# Side-chain swaps in a minibinder against a bacterial Rieske protein

The target is a bacterial Rieske domain-containing protein.

Target sequence: MKKIYLCRKSEVTRENPFVFNLNHREQIVLFSTTERYFAVENRYPYAGANLHEGIVENKILMCVWRGWRFDLESGQCLNEYRTRLKTYPVFTENDKLFLVISTS

Starting minibinder: MVEEFMKRLEKIVEGYKKEGLKIGPFAFIEYLFDLLNKEIERLRKEGKISEEEVEELFEKFYKLMVKLVKWMKQKEKEERQ

Predicted complex (target, then binder):
Amino acid sequence: MKKIYLCRKSEVTRENPFVFNLNHREQIVLFSTTERYFAVENRYPYAGANLHEGIVENKILMCVWRGWRFDLESGQCLNEYRTRLKTYPVFTENDKLFLVISTS
Amino acid sequence: MVEEFMKRLEKIVEGYKKEGLKIGPFAFIEYLFDLLNKEIERLRKEGKISEEEVEELFEKFYKLMVKLVKWMKQKEKEERQ
Repeated sequence: MKKIYLCRKSEVTRENPFVFNLNHREQIVLFSTTERYFAVENRYPYAGANLHEGIVENKILMCVWRGWRFDLESGQCLNEYRTRLKTYPVFTENDKLFLVISTS
Repeated sequence: MVEEFMKRLEKIVEGYKKEGLKIGPFAFIEYLFDLLNKEIERLRKEGKISEEEVEELFEKFYKLMVKLVKWMKQKEKEERQ
């Protein structure tokens, strides 16, 4: 398991999710919610939609491109059962937030 | 056809902003998507819309949704204060 520094808690709010380029192909969005921080891929599925432009209530994200809803904890799409966002664990250390990725 | 439908949607959004239908953001956004999908279905059945015009409609609708969500986020922030 590898931790990648994302940002400080002050750099992400419920209104302003934090967008991070993991590499040249993968972009991640970090959401701050009342429950906790969630990190998911920022594009889904094939249209190049930017999930950071959506709205979050509790742990549910609604995408503005198609109006699909996603459970941020599991990544599961609530509108299409075969669709799932890739999710990433978030590690908190003091005021710093880290993305946790598998090294395998 | 695209312009006329988009003007109708814009009026619905402005009405929501002024009075609110007292439904939450998720339900209102779902309603707008339902209106969009039903309109496209109707126009296709009537032969009144090309696929090029459908793409234009989705693009304009997307821009409207982005603006609406930004407004919703700002309103939610203000209500917390």

All structures and binding outcomes here are computer predictions, not measurements.

## 1. Pro25 to Leu and Lys73 to Met

Swapping Pro25 to Leu and Lys73 to Met gives far looser predicted binding than the starting design, which remains the current lead. Originally, binder Pro25 in helix 2 rests on target Ile55, while Lys73 in helix 3 lies against target Glu15 and hydrogen-bonds to the backbone of target His52 and Gly54.

The variant cannot be placed reliably on the target. Methionine's inability to donate those bonds is a plausible cause, but either swap could be responsible.

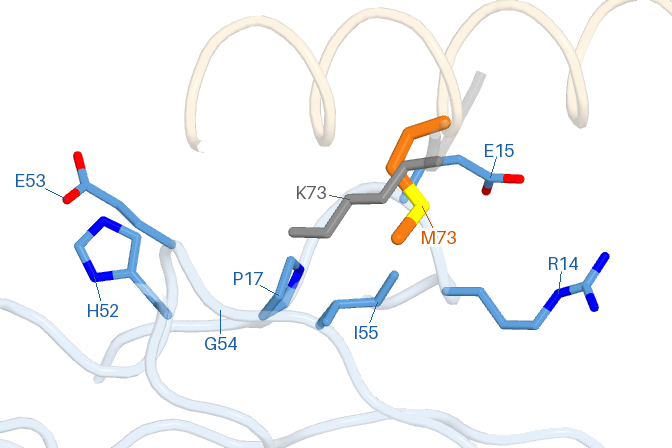
Lys73 to Met, with the old side chain gray, the new one orange, and target residues including Glu15, His52 and Gly54 blue. Here and below, any dashes link polar atoms that lie close in one sampled model; some don't hold up in repeat predictions, and the text doesn't count them.

## 2. Glu30 to Asn and Tyr62 to Trp

Per the model, Glu30 to Asn with Tyr62 to Trp probably impairs recognition of the target. In helix 2, binder position 30 trades a salt bridge with target Arg69 for a hydrogen bond and stops touching target Met62. In helix 3, the new tryptophan still covers target Val64 and Trp65 but loses tyrosine's hydrogen bond to target Glu53. Either polar loss could matter.

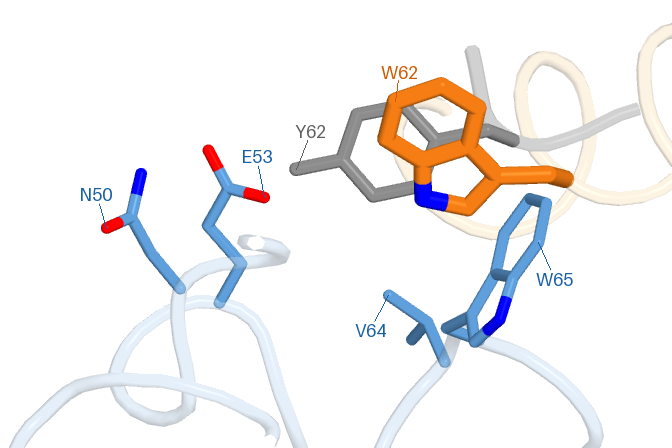
Tyr62 to Trp beside target Glu53, Val64 and Trp65.

## 3. Phe58 to Trp

Consider Phe58 to Trp, which leaves predicted binding about where it was and is not kept. Binder Phe58, in helix 3, only grazes target Trp65 and Arg66. The larger ring settles against that arginine, which also gains a salt bridge from binder Glu55. Contacts lost elsewhere, with target Ile55 and Val64, may offset these gains.

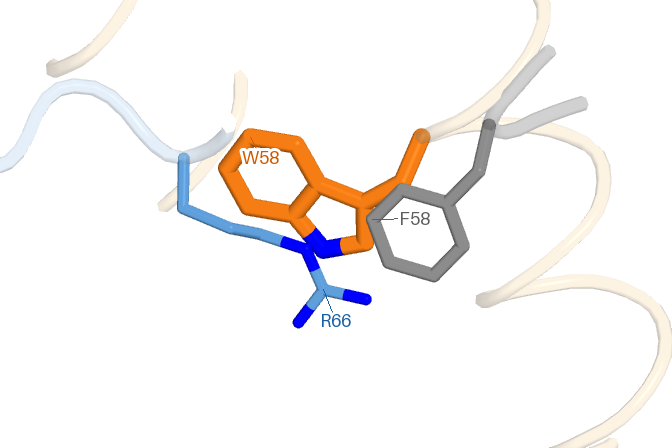
Phe58 to Trp beside target Arg66.

## 4. Tyr62 to Arg

Predicted binding after Tyr62 to Arg is stronger, and this variant becomes the current lead. The binder's tyrosine hydrogen-bonds to target Glu53 and leans on target Val64 and Trp65. Arginine instead forms a salt bridge with the glutamate, suggesting that a positive charge suits this spot better than a neutral hydroxyl.

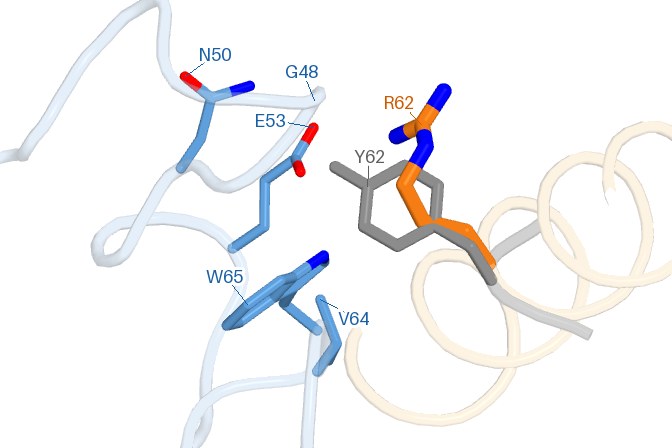
Tyr62 to Arg near target Glu53, Val64 and Trp65.

## 5. Phe33 to Asn

With Phe33 swapped to Asn, modelled binding appears diminished. The binder's ring, on helix 2, spreads across the target from Val64 to Gly67. Asparagine reaches only target Arg66, touching it and hydrogen-bonding to its backbone. That bond seems a poor exchange for broad nonpolar coverage.

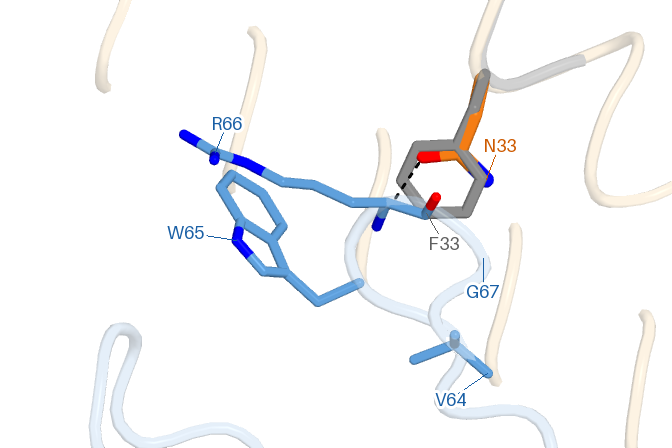
Phe33 to Asn against target Val64, Trp65, Arg66 and Gly67.

## 6. Glu30 to Lys and Arg80 to Ala

Glu30 to Lys with Arg80 to Ala is flagged in the predictions as probably looser than the current lead. Binder Lys30 still touches target Met62, but a positive side chain cannot keep the salt bridge to target Arg69. At the end of helix 3, alanine gives up arginine's bridge to target Glu15 and its contact with target Arg14. Both broken charge pairs may contribute.

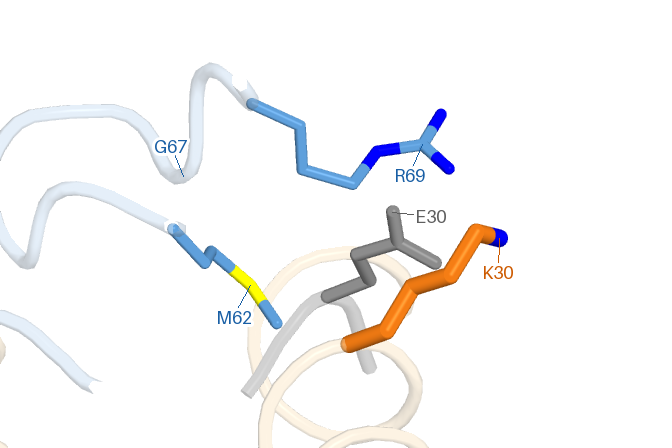
Glu30 to Lys near target Met62, Gly67 and Arg69.

## 7. Met65 to Ala

According to the model, Met65 to Ala probably leaves recognition intact, so the current lead stands. Either side chain reaches target Val64 from helix 3. Nearby, binder Val69 and Met72 lose contacts while binder Ile29 and Glu55 gain them. Methionine's extra length appears dispensable.

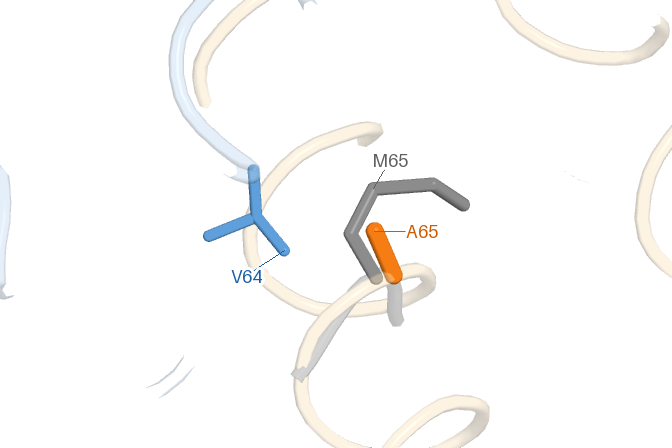
Met65 to Ala beside target Val64.

## 8. Asn37 to Tyr and Met65 to Ala

Take Asn37 to Tyr together with Met65 to Ala, a pairing that improves predicted binding. Both swaps enter the current lead. Binder Asn37, in helix 2, has no lasting contact with the target, whereas the longer tyrosine hydrogen-bonds to the backbone of target Arg66. Binder Ala65 stays against target Val64, and binder Glu55 bridges to target Arg66.

Because the alanine alone makes little difference, the tyrosine probably supplies the gain, though the two may cooperate.

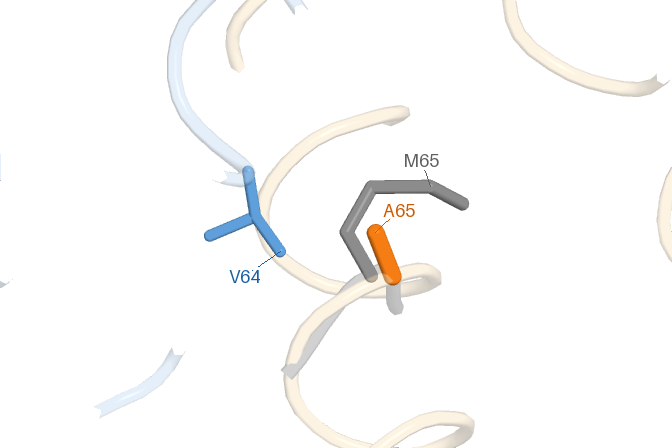
Met65 to Ala, one of the paired swaps, beside target Val64.

## 9. Phe26 to Leu

Computed binding after Phe26 to Leu is far weaker. From helix 2, binder Phe26 spans the target's strands, touching Ile55, Val56, Glu57, Ile60, Met62 and Arg69. Of these, leucine keeps only Glu57 and Met62. Hydrophobicity alone seems insufficient here, and the broad, flat ring probably matters.

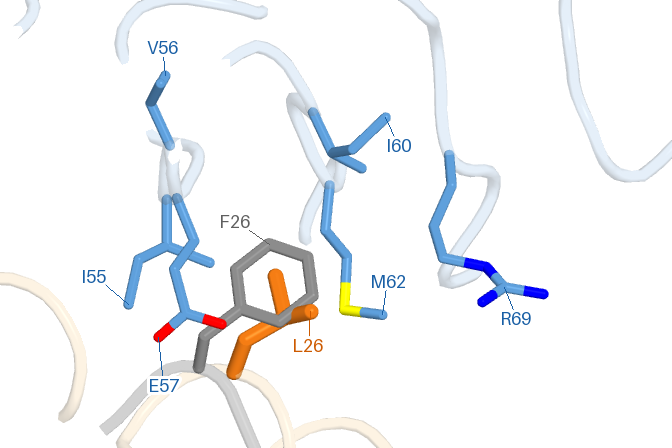
Phe26 to Leu among target Ile55, Glu57, Ile60 and Met62.

## 10. Lys73 to His

With Lys73 changed to His, predicted binding appears greatly diminished. No dependable bound arrangement emerges, so the new contacts are unknown. Histidine is shorter than lysine and mostly uncharged, and it may fail to reach the backbone of target His52 and Gly54.

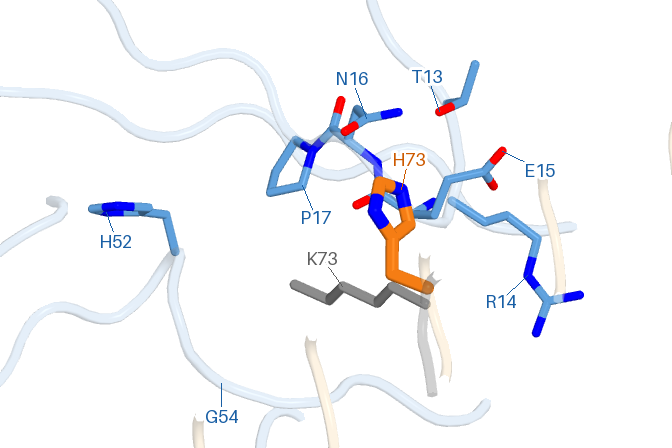
Lys73 to His, overlaid on the earlier design's pose, near target Glu15, His52 and Gly54.

## 11. Phe33 to Arg

The model flags Phe33 to Arg as probably far looser than the current lead. The binder's ring covers target Val64, Arg66 and Gly67, while the variant finds no convincing placement. Removing that cover and bringing a positive charge near the target's arginine could both hurt. As with asparagine, a polar replacement fares poorly.

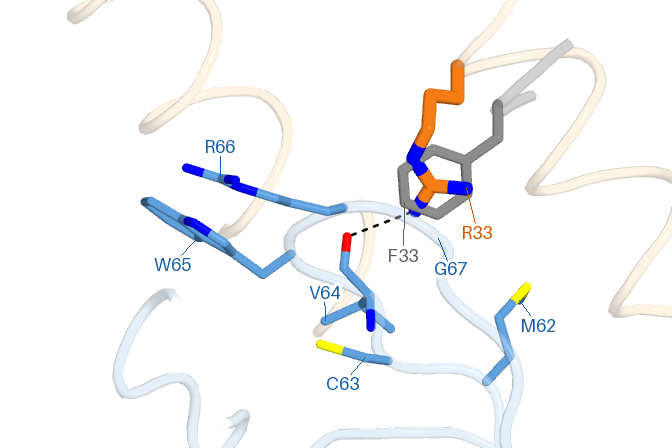
Phe33 to Arg beside the target stretch from Met62 to Gly67.

## 12. Arg80 to Lys

Per the model, Arg80 to Lys probably leaves recognition unchanged, and the current lead keeps arginine. Both binder side chains form a salt bridge with target Glu15, which suggests that either positive group serves.

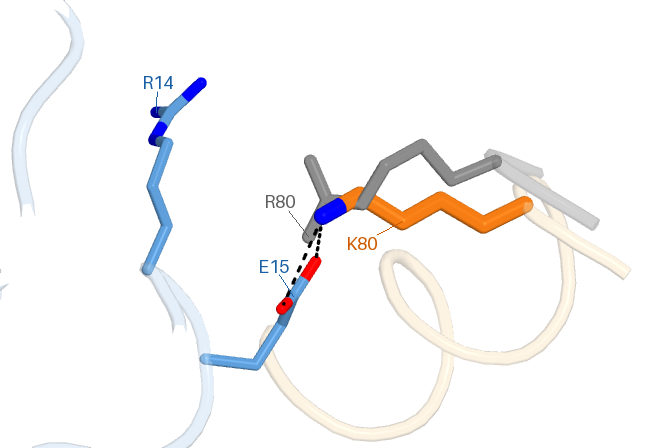
Arg80 to Lys near target Arg14 and Glu15.

## 13. Ile29 to Arg and Phe58 to Trp

Consider Ile29 to Arg with Phe58 to Trp, which sharply worsens predicted binding. In the current lead, Ile29 on helix 2 meets target Met62, and Phe58 meets target Arg66. The variant's position on the target is uncertain. Since Trp58 is tolerated in the starting binder, suspicion falls on the charge introduced at a nonpolar contact, although that swap is not tested alone.

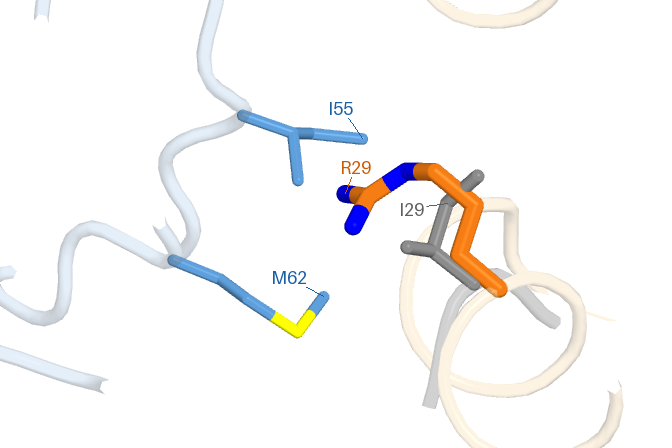
Ile29 to Arg, overlaid on the earlier design's pose, beside target Ile55 and Met62.

## 14. Phe26 to Asn and Arg62 to Tyr

Binding after Phe26 to Asn and Arg62 to Tyr is predicted to be much weaker. Binder Asn26 retains only target Glu57, touching it and adding a backbone hydrogen bond. Binder Arg62 by now rests on target Val64 and Trp65 without its salt bridge; tyrosine keeps those contacts and hydrogen-bonds to target Glu53. Losing the ring at 26 echoes variant 9, but undoing variant 4 may also cost something.

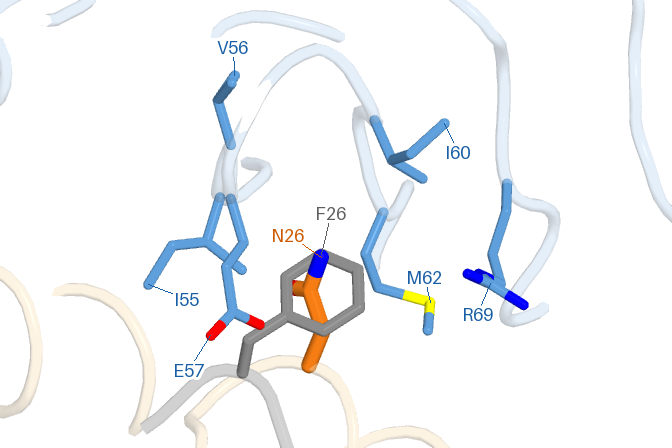
Phe26 to Asn among target Ile55, Glu57, Ile60 and Met62.

## 15. Phe58 to Asp

In the presence of the Phe58 to Asp swap, computed binding appears reduced. Aspartate keeps the contact with target Arg66, adds a salt bridge to it and touches target Trp65. However, binder Tyr37 and Glu55 both lose their bonds to that arginine. The new charge pair may simply displace existing partners.

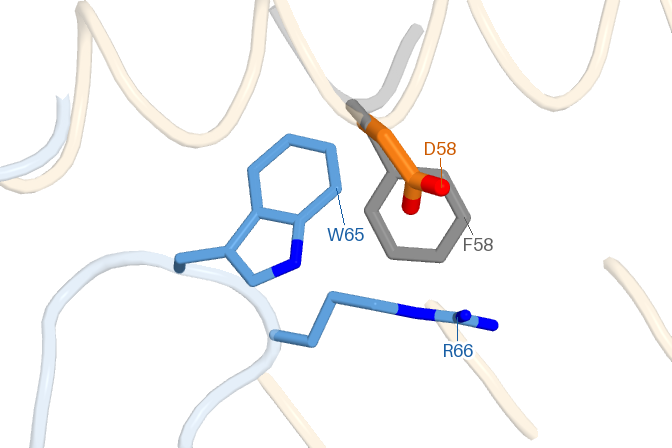
Phe58 to Asp beside target Trp65 and Arg66.

## 16. Lys73 to Arg

Lys73 to Arg is modelled as probably tighter than the current lead, and it is kept. Arginine preserves the contact with target Glu15 and the hydrogen bonds to the backbone of target His52 and Gly54, and it also reaches target Pro17. Unlike methionine or histidine, it combines length, charge and hydrogen-bond donors, and its broader tip may explain the gain over lysine.

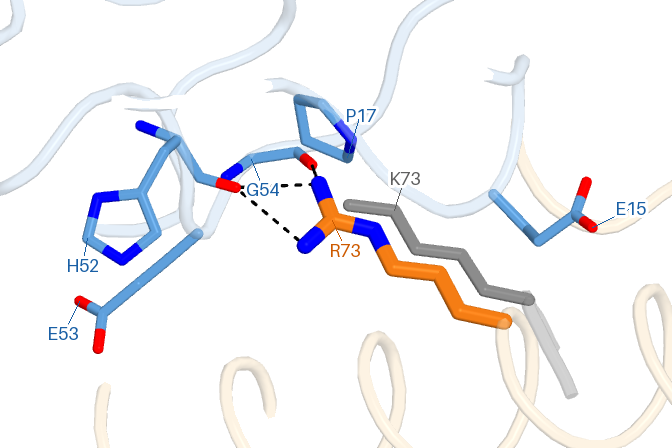
Lys73 to Arg near target Glu15, Pro17, His52 and Gly54.

## The final design

Variant 16 is the best overall, with far better predicted binding than the start. It carries Asn37 to Tyr, Tyr62 to Arg, Met65 to Ala and Lys73 to Arg.

Final sequence: MVEEFMKRLEKIVEGYKKEGLKIGPFAFIEYLFDLLYKEIERLRKEGKISEEEVEELFEKFRKLAVKLVKWMRQKEKEERQ

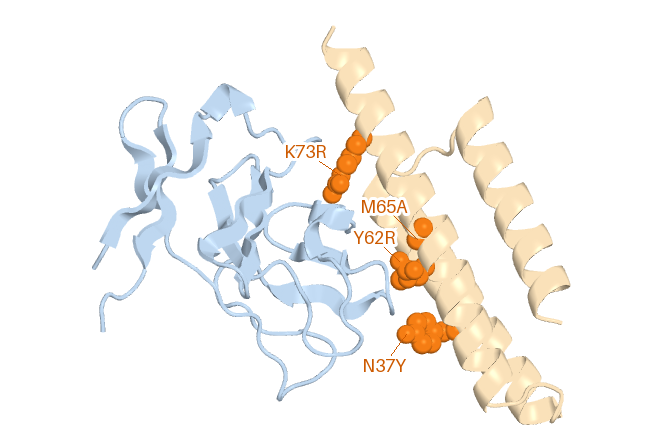
The final complex, with the target pale blue, the binder pale orange and the changed side chains as orange spheres.

## What this target wants from a binder

On binder helix 2, the predictions favor a nonpolar core: Phe26 over the target's strands, Phe33 over the neighboring loop, and probably Ile29 between them. At its edges, binder Glu30 pairs with target Arg69, and binder Tyr37 reaches the backbone of target Arg66.

On helix 3, they favor a long, positive hydrogen-bond donor at 73, preferably arginine. Arginine is also preferred at 62, although its bridge to target Glu53 does not persist. Position 80 accepts lysine or arginine opposite target Glu15, position 65 can be small, and position 58 tolerates either aromatic tried.

The predictions discourage replacing the rings at binder positions 26 and 33 with smaller or polar groups, shortening 73, or placing an acid at 58, where it seems to compete for target Arg66. Paired swaps also caution, less firmly, against charging position 29 or breaking the salt bridges at 30 and 80.